User: The target is bacterial tRNA-specific adenosine deaminase.

Target sequence: MDNFSPDILFMRMALREAEAAAAEGEVPCGAVIVRDGEVLGKAHNQTETLNDPTAHAEILAITQAAQAVGNWRLNGAVMYVTKEPCPMCAGALVLARIQKVVWGMTDPVRGGAISKFQILNTADLNHAVEIETGLMEDDCKAVMQDFFQNIRQASKDRKRHARQDDTGVAPPHDKFDR

Starting minibinder sequence: MSEKVFKNQLKSFISEQFDGKPYLRERYPTRKVVLENADEVVDELAEGLKEDFGYELNEKQRELFKEALKEFAEKNLQ

Predicted starting complex, target first:
């Protein structure tokens, strides 16, 4: 029986998490972990919310999935994430025994999987993570671009008012910076 | 793909539709309303599956969809 491809379904879920992050003032990265068609975890970036520099979508989703299955090993699970994992999260995928990661937008500046670092393309790790890229790439880029455009516009507005008073707060300088 | 995995994917689709389409929560706000209108809800969601993925259910898969809907409603709605 040929079935519908669920990859788009699960990436849409990750995108909705990314949109939730943006609405909370977080860099809009979302992640969903699936095994056997079941969502085991879904989360979005919460570094500002939790005051935790490691509270990336991937880390939070792995923690949720591990709790849901009662095991830190997530063999057979697939992660859908809106942006290429950073070096920390790429390492976390290996540790969690994730079977495959699927992402939307590649991060050439900070990506740890195959871009700036190649943690998931390194031979001699004790677990290999399969990689697929570009799923719903334009949608993932749009969420990120809209977020940083809104921050840039808000910073311009504060600078206009601050020139009458005092200094404004500068926005993050890079749309991939979490 | 096993029947269980397929039903899980249908439950995931149902969850995603209820999260992404506020009118579904407005029209079918509770477990009772969903279960009392299960055929209507399945028909509407199956149309969404066709529109989004080009996938048309056969009769057995429609029954699985209705089972998935009931499981979703019992777990996630009040």
């Amino acid at each position: 029986m040929d079935n519908f491809s669920p990859d788009i379904l699960f990436m849409r879920m990750a995108l909705r998490e990314a949109e939730a992050a943006a609405a909370e003032g977080e860099v809009p990265c979302g992640a969903v972990i699936v095994r056997d068609g079941e969502v085991l975890g879904k989360a979005h970036n919460q570094t500002e919310t939790l005051n935790d520099p490691t509270a990336h979508a991937e880390i939070l989703a792995i923690t949720q999935a591990a709790q849901a299955v009662g095991n830190w090993r997530l063999n057979g699970a697939v992660m859908y994430v809106t942006k290429e994992p950073c070096p920390m999260c790429a390492g976390a995928l290996v540790l969690a025994r994730i079977q495959k990661v699927v992402w939307g937008m590649t991060d050439p500046v900070r990506g740890g999987a195959i871009s700036k670092f190649q943690i998931l393309n390194t031979a001699d790790l004790n677990h290999a993570v399969e990689i697929e890229t570009g799923l719903m790439e334009d949608d993932c880029k749009a969420v990120m671009q809209d977020f940083f455009q809104n921050i840039r516009q808000a910073s311009k507005d504060r600078k206009r008012h601050a020139r009458q008073d005092d200094t404004g707060v500068a926005p993050p300088h890079d749309k991939f910076d979490r | 793909m096993s029947e269980k995995v397929f039903k899980n994917q249908l439950k995931s689709f149902i969850s995603e539709q209820f999260d992404g389409k506020p009118y579904l929560r407005e029209r079918y706000p509770t477990r009772k309303v969903v279960l009392e209108n299960a055929d209507e809800v399945v028909d509407e969601l199956a149309e969404g599956l066709k529109e989004d993925f080009g996938y048309e259910l056969n009769e057995k898969q429609r029954e699985l969809f209705k089972e998935a809907l009931k499981e979703f409603a019992e777990k996630n709605l009040q």

The structures, and whether a replacement strengthens, weakens or preserves binding, are all computed rather than measured.

What consequence does Phe6Asp+Phe13Met in the binder have for binding?

Reply: Predicted binding becomes much weaker. In the starting design's first helix, Phe6 rests against target Met1, Asn3 and Phe4, and Phe13 against target Leu9. The variant cannot be placed reliably on the target. Losing two rings from a largely nonpolar contact is a plausible cause, though neither replacement can be blamed alone.

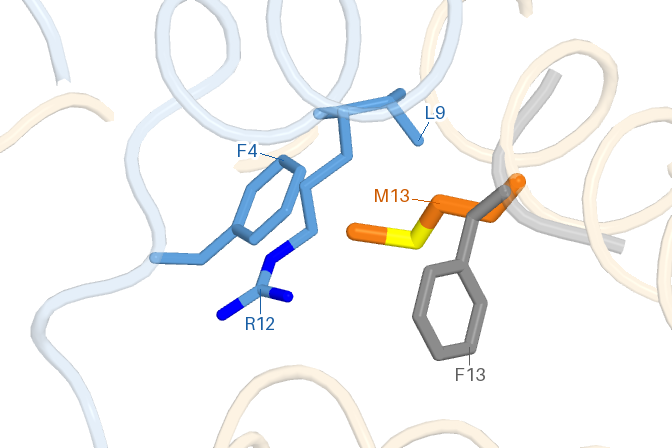
Phe13Met is shown near target Phe4, Leu9 and Arg12, with the old side chain gray, the new one orange and target residues blue. The close-ups each come from a single predicted structure, whose polar contacts are dashed; the text follows the consensus of the predictions, so the two can differ.

User: Briefly, what does Gln9Arg+Ser12Gly do to binding?

Reply: It is predicted to impair it severely. Binder Gln9 originally touches target Pro6, while Ser12 meets target Phe10 and hydrogen-bonds to the backbone of target Gly37. With both replaced, no dependable bound arrangement emerges, so there are no new contacts to interpret.

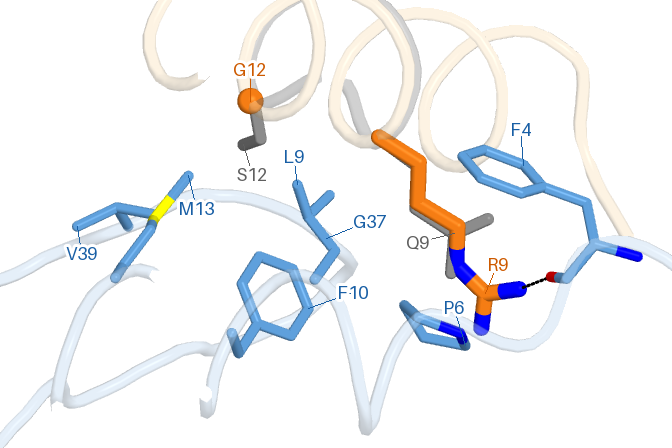
Gln9Arg+Ser12Gly is shown with target residues including Pro6, Phe10 and Gly37.

User: Evaluate the effect of Ser12Gly alone on affinity.

Reply: Predicted affinity decreases sharply. Glycine gives up serine's contacts with target Phe10 and Gly37 and only grazes target Leu9 and Met13. The position probably needs some side chain to fill the space, and glycine's flexibility may also loosen the first helix.

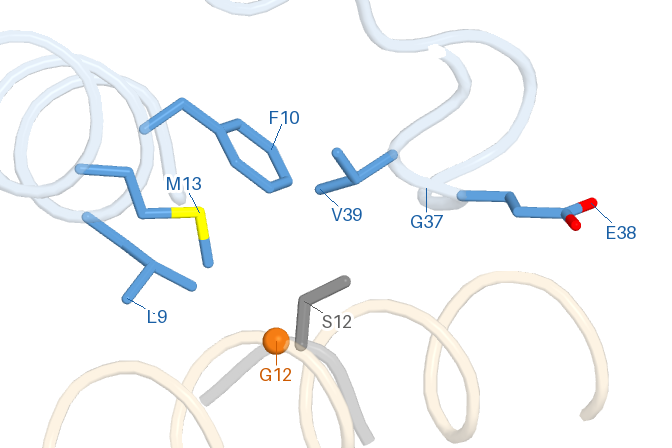
Ser12Gly is shown among target Leu9, Phe10, Met13 and Gly37.

User: Is it correct to say that Val5Tyr outperforms the working design, which is still the starting sequence?

Reply: No, it is predicted to underperform by a wide margin. Val5, in the binder's first helix, lies against target Asp36. Tyrosine reaches both Asp36 and Gly37 in that target loop, while binder Gln9 shifts from target Pro6 to Phe4. The bulky ring may disturb how the helix sits, despite its added contact.

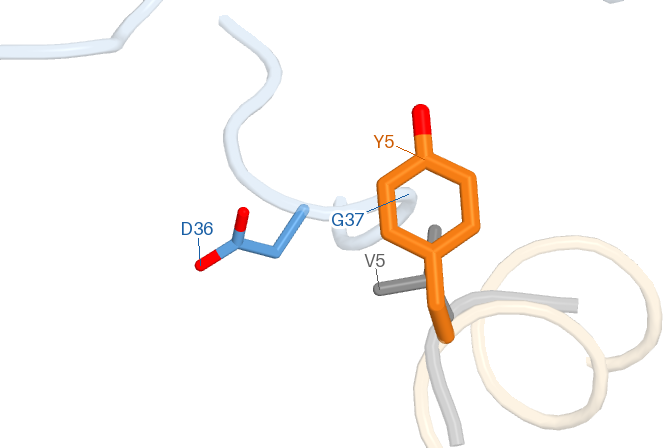
Val5Tyr is shown beside target Asp36 and Gly37.

User: What consequence does Phe53Tyr have for binding?

Reply: Modelled binding becomes weaker. Phe53, in the binder's third helix, nestles against target Phe4, Ile8 and Leu9. Tyrosine keeps the latter two and hydrogen-bonds to target Arg12, but loses Phe4, and the salt bridge from binder Asp52 to that arginine disappears. The new hydrogen bond apparently does not repay those losses.

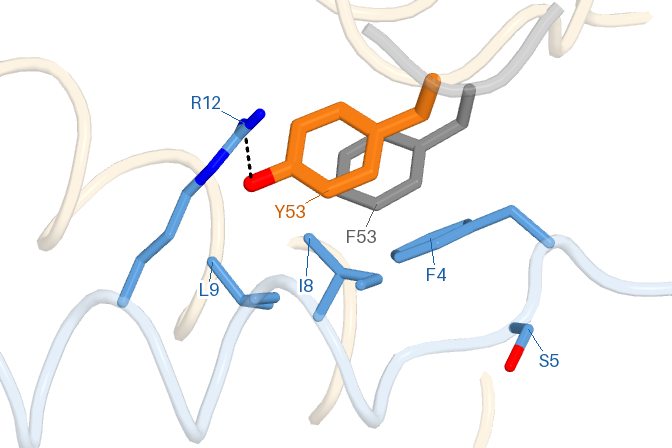
Phe53Tyr is shown with target Phe4, Ile8, Leu9 and Arg12.

User: In short, how does Leu49Ser affect binding?

Reply: It greatly impairs predicted binding. Leu49, also in the third helix, presses against target Phe4, whereas serine makes no lasting contact. Binder Gln9 picks up a contact with that ring, but this seems a poor substitute for leucine's hydrophobic cover.

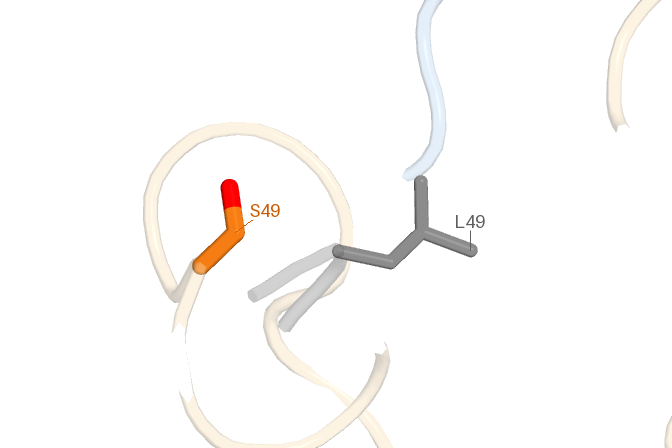
Leu49Ser is shown with the old binder laid onto the new pose.

User: Assess the effect of Phe6Leu+Tyr55Gln on affinity.

Reply: There is no discernible effect on predicted affinity, so neither is kept. Leucine loses Phe6's contacts with target Met1, Asn3 and Phe4. Tyr55, in a binder loop, lies along target Asp2, Asn3 and Phe4 and hydrogen-bonds to the Asp2 backbone; glutamine instead touches Phe4 and bonds to its backbone. Binder Gln9 also reaches target Phe4, so the new contacts may offset the lost ones.

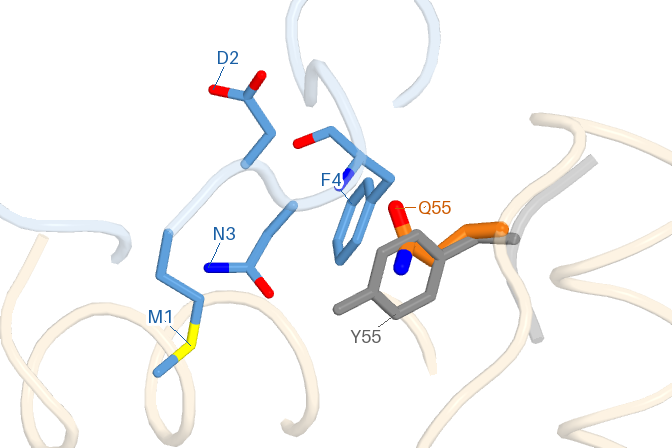
Tyr55Gln is shown beside target Met1, Asp2, Asn3 and Phe4.

User: Does the Met1His variant outperform the working design?

Reply: No, its computed performance is on par. The binder's first residue touches target Asn3 as methionine and has no stable partner as histidine, which suggests this terminal contact contributes little. Methionine stays.

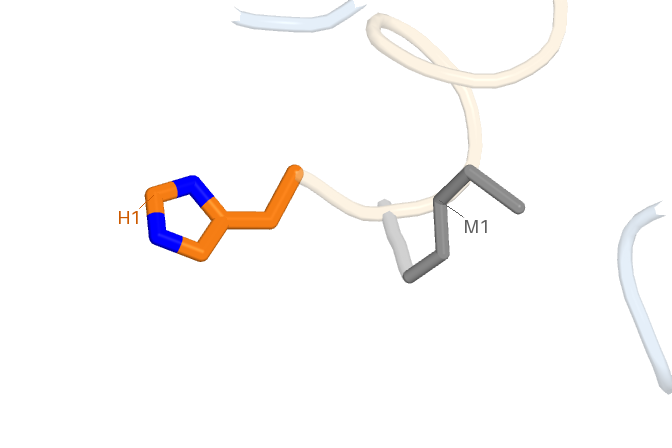
Met1His is shown with the old binder superimposed on the new pose.

User: What happens to binding with Ser12Ala+Asp52Glu?

Reply: Predicted binding becomes stronger, and this variant becomes the working design. Ala12 stays against target Phe10 while giving up serine's hydrogen bond to target Gly37, so that bond appears dispensable. Glu52 preserves the salt bridge to target Arg12.

No added contact explains the gain. Alanine and glutamate both favor helices more than the residues they replace, which may help, but the credit cannot be divided between them.

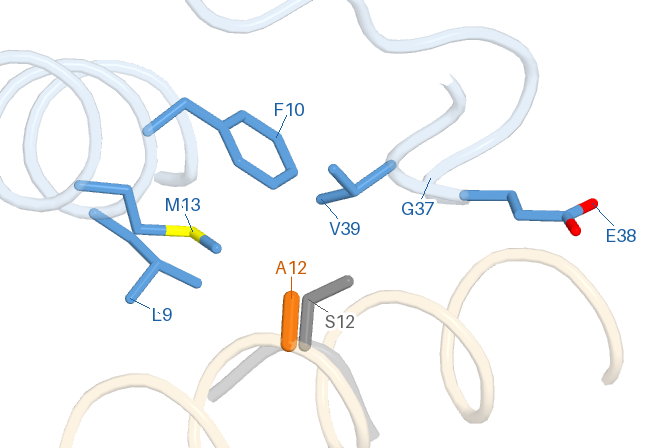
Ser12Ala is shown among target Leu9, Phe10, Met13 and Gly37.

User: Briefly, what does Leu10Phe+Leu49Arg do to binding?

Reply: It is expected to impair it severely. Binder Leu10 only brushes target Phe4, and phenylalanine there finds no lasting contact. Arg49 still meets target Phe4, but puts a charged side chain where leucine offers a nonpolar one. Binder Met1, Phe6 and Gln9 also lose their contacts with target Asn3. This fits a hydrophobic preference at position 49, although Leu10Phe may share the blame.

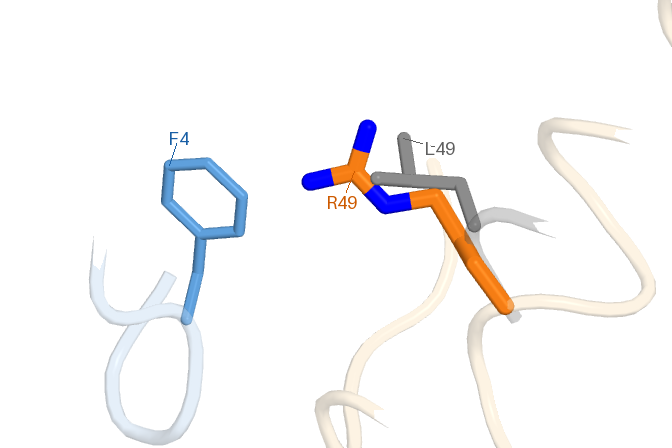
Leu49Arg is shown next to target Phe4.

User: Evaluate the effect of Asn8Ile+Ala12Leu on affinity.

Reply: Computed affinity falls steeply. Binder Asn8 hydrogen-bonds to the backbone of target Asp36 and lies against Gly37 and Glu38, while binder Ala12 meets target Phe10. The variant yields no trustworthy complex. Isoleucine's side chain cannot make that bond and leucine may be too large, but the pair does not separate these explanations.

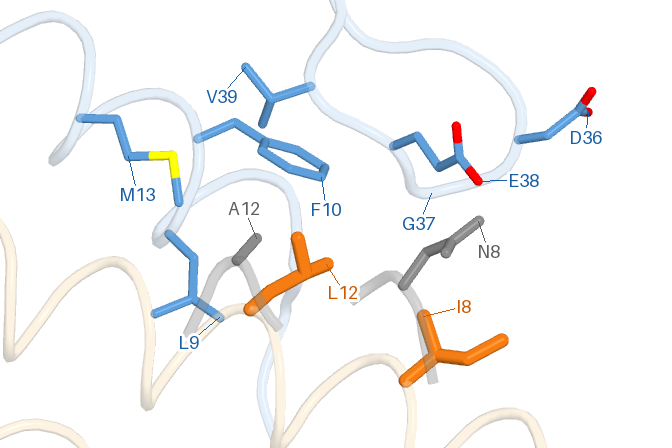
Asn8Ile+Ala12Leu is shown with target residues including Phe10, Asp36, Gly37 and Glu38.

User: Is it fair to say that Tyr55Phe outperforms the working design?

Reply: No, the two are predicted to bind about equally, and tyrosine stays. Phenylalanine keeps the ring's contacts with target Asp2, Asn3 and Phe4 but loses the hydrogen bond to the Asp2 backbone, which binder Gln61 now bonds to. The hydroxyl seems to be optional.

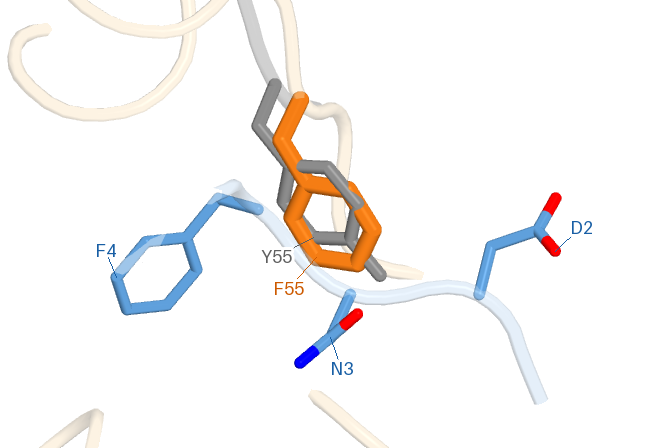
Tyr55Phe is shown beside target Asp2, Asn3 and Phe4.

User: What consequence does Tyr55Phe+Asn76Glu have for binding?

Reply: Essentially none is predicted, and neither is carried forward. Here Phe55 touches target Asn3 and Phe4 but not Asp2. Position 76, in the binder's fourth helix, has no persistent target contact as either residue, which may be why the added charge is tolerated.

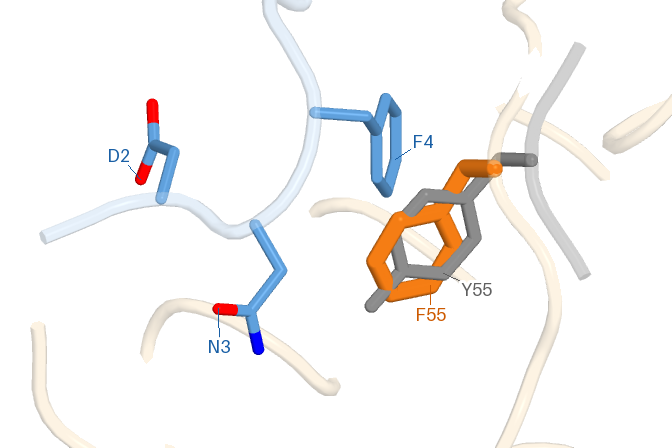
Tyr55Phe from this pair is shown with target Asp2, Asn3 and Phe4.

User: In brief, how does Gln9His affect binding?

Reply: It impairs modelled binding. In the working design, Gln9 hydrogen-bonds to target Asn3 and touches Pro6. Histidine loses that bond while contacting target Phe4, Pro6, Phe10 and Gly37. Touching more residues need not mean a better fit, and a rigid, polar ring may suit this mostly nonpolar spot poorly.

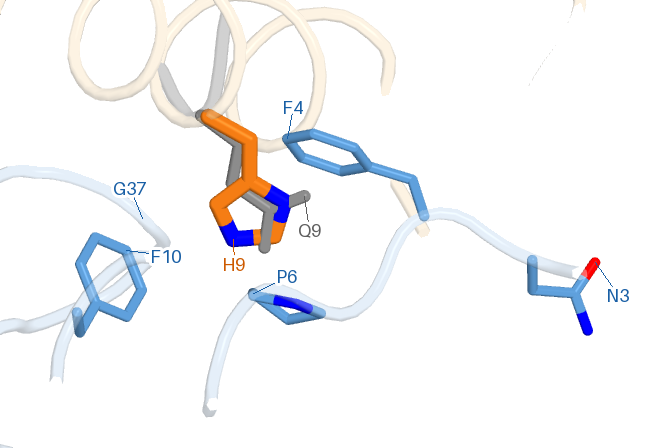
Gln9His is shown among target Asn3, Phe4, Pro6, Phe10 and Gly37.

User: Assess the effect of Ala12Leu alone on affinity.

Reply: Predicted affinity drops drastically. Alanine sits against target Phe10, whereas with leucine the binder finds no convincing placement. This replacement is therefore damaging even with binder Asn8 intact, probably because the first helix lies too close to the target here to admit a large side chain.

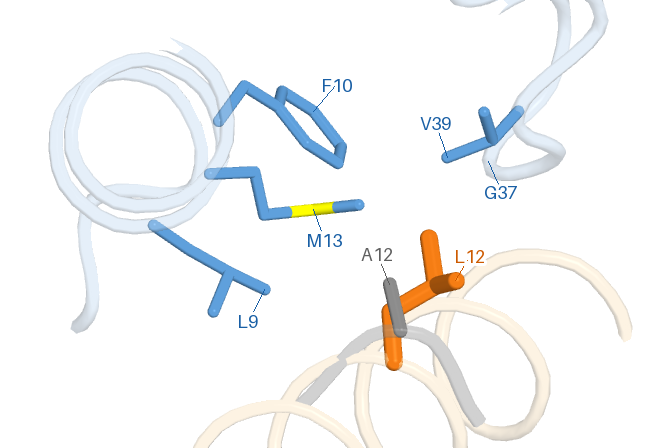
Ala12Leu is shown with target Leu9, Phe10, Met13, Gly37 and Val39.

User: Is it correct to say that Gln9Val outperforms the working design?

Reply: Yes, it is predicted to bind better, and Gln9Val joins the working design. Valine keeps the contact with target Pro6 and trades the hydrogen bond to target Asn3 for packing against Phe4. Binder Met1 and Tyr55 gain contacts with target Met1, although binder Met1 and Phe6 leave target Asn3 and Tyr55 loses its bond to target Asp2. Compact nonpolar packing seems to be worth more here than those polar contacts.

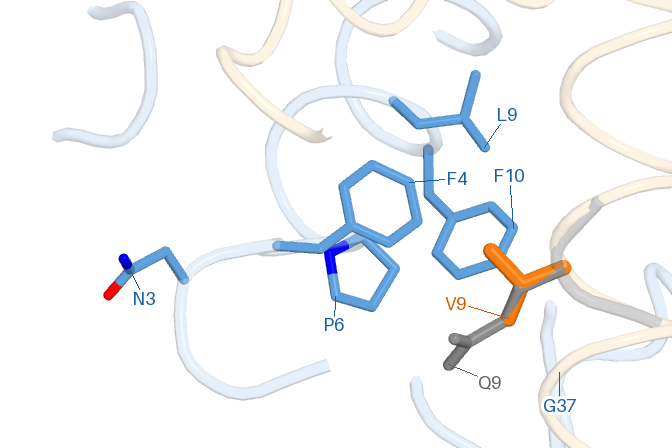
Gln9Val is shown near target Asn3, Phe4, Pro6 and Phe10.

User: What happens to binding with Ala12Val+Ser15Asp?

Reply: Predicted binding becomes weaker, so the working design stands. Its Ala12 now only skims target Leu9, Phe10, Met13, Gly37 and Val39, and valine presses on all of these but Gly37. Binder Ser15 grazes target Lys42, while aspartate holds no steady contact.

Salt bridges also vanish between binder Glu16 and target Arg12, and between binder Asp19 and target Lys42. Valine may wedge the helix away from the target, though the aspartate could contribute too.

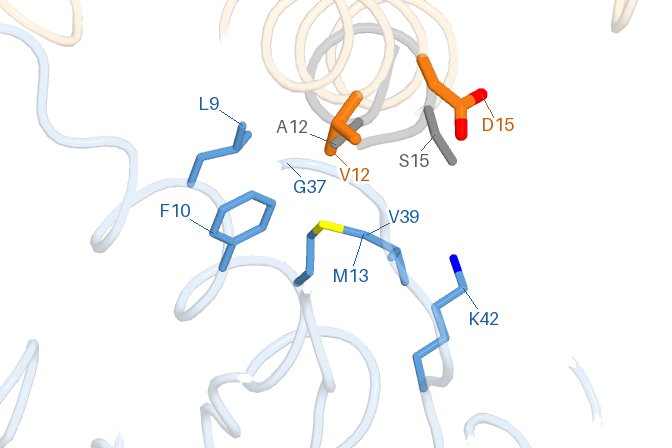
Ala12Val+Ser15Asp is shown with target Leu9, Phe10, Met13, Val39 and Lys42.

User: Which design is best overall, and what does this target want from a binder?

Reply: The best carries Gln9Val+Ser12Ala+Asp52Glu. It is predicted to bind far better than the starting design, with a confidently modelled interface.

Final sequence: MSEKVFKNVLKAFISEQFDGKPYLRERYPTRKVVLENADEVVDELAEGLKEEFGYELNEKQRELFKEALKEFAEKNLQ

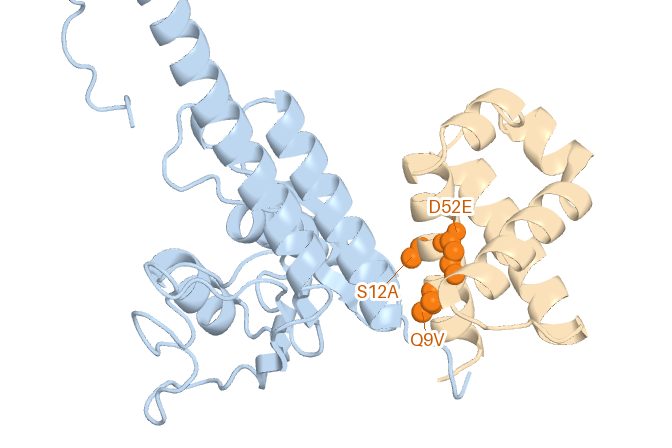
The whole final complex is shown with the target pale blue, the binder pale orange and the side chains of Gln9Val+Ser12Ala+Asp52Glu as orange spheres.

The predictions favor nonpolar cover for the target's Phe4, Pro6, Ile8 and Leu9, supplied by binder Val9, Phe13, Leu49 and Phe53. Compact valine suits position 9 better than glutamine or histidine, leucine is preferred at 49, and the ring at 53 does better without a hydroxyl. At binder position 12 they favor a small side chain, alanine in the best design, with glycine apparently too little and leucine too much.

Around that core, the favored design sets acidic side chains against the target's basic ones: binder Glu16 pairs with target Arg12 and Arg16, Glu52 with Arg12, and Asp19 with Lys42. Binder Val5 and Asn8 hold the target loop around Asp36. The individual worth of these polar contacts is not isolated. Binder positions 1, 6, 55 and 76 look more forgiving, at least in the combinations tried.

The predictions argue against bulky side chains at binder positions 5 and 12, glycine at 12, and polar replacements at 49 and 53. They also caution against adding a contact at the expense of existing hydrophobic packing or salt bridges.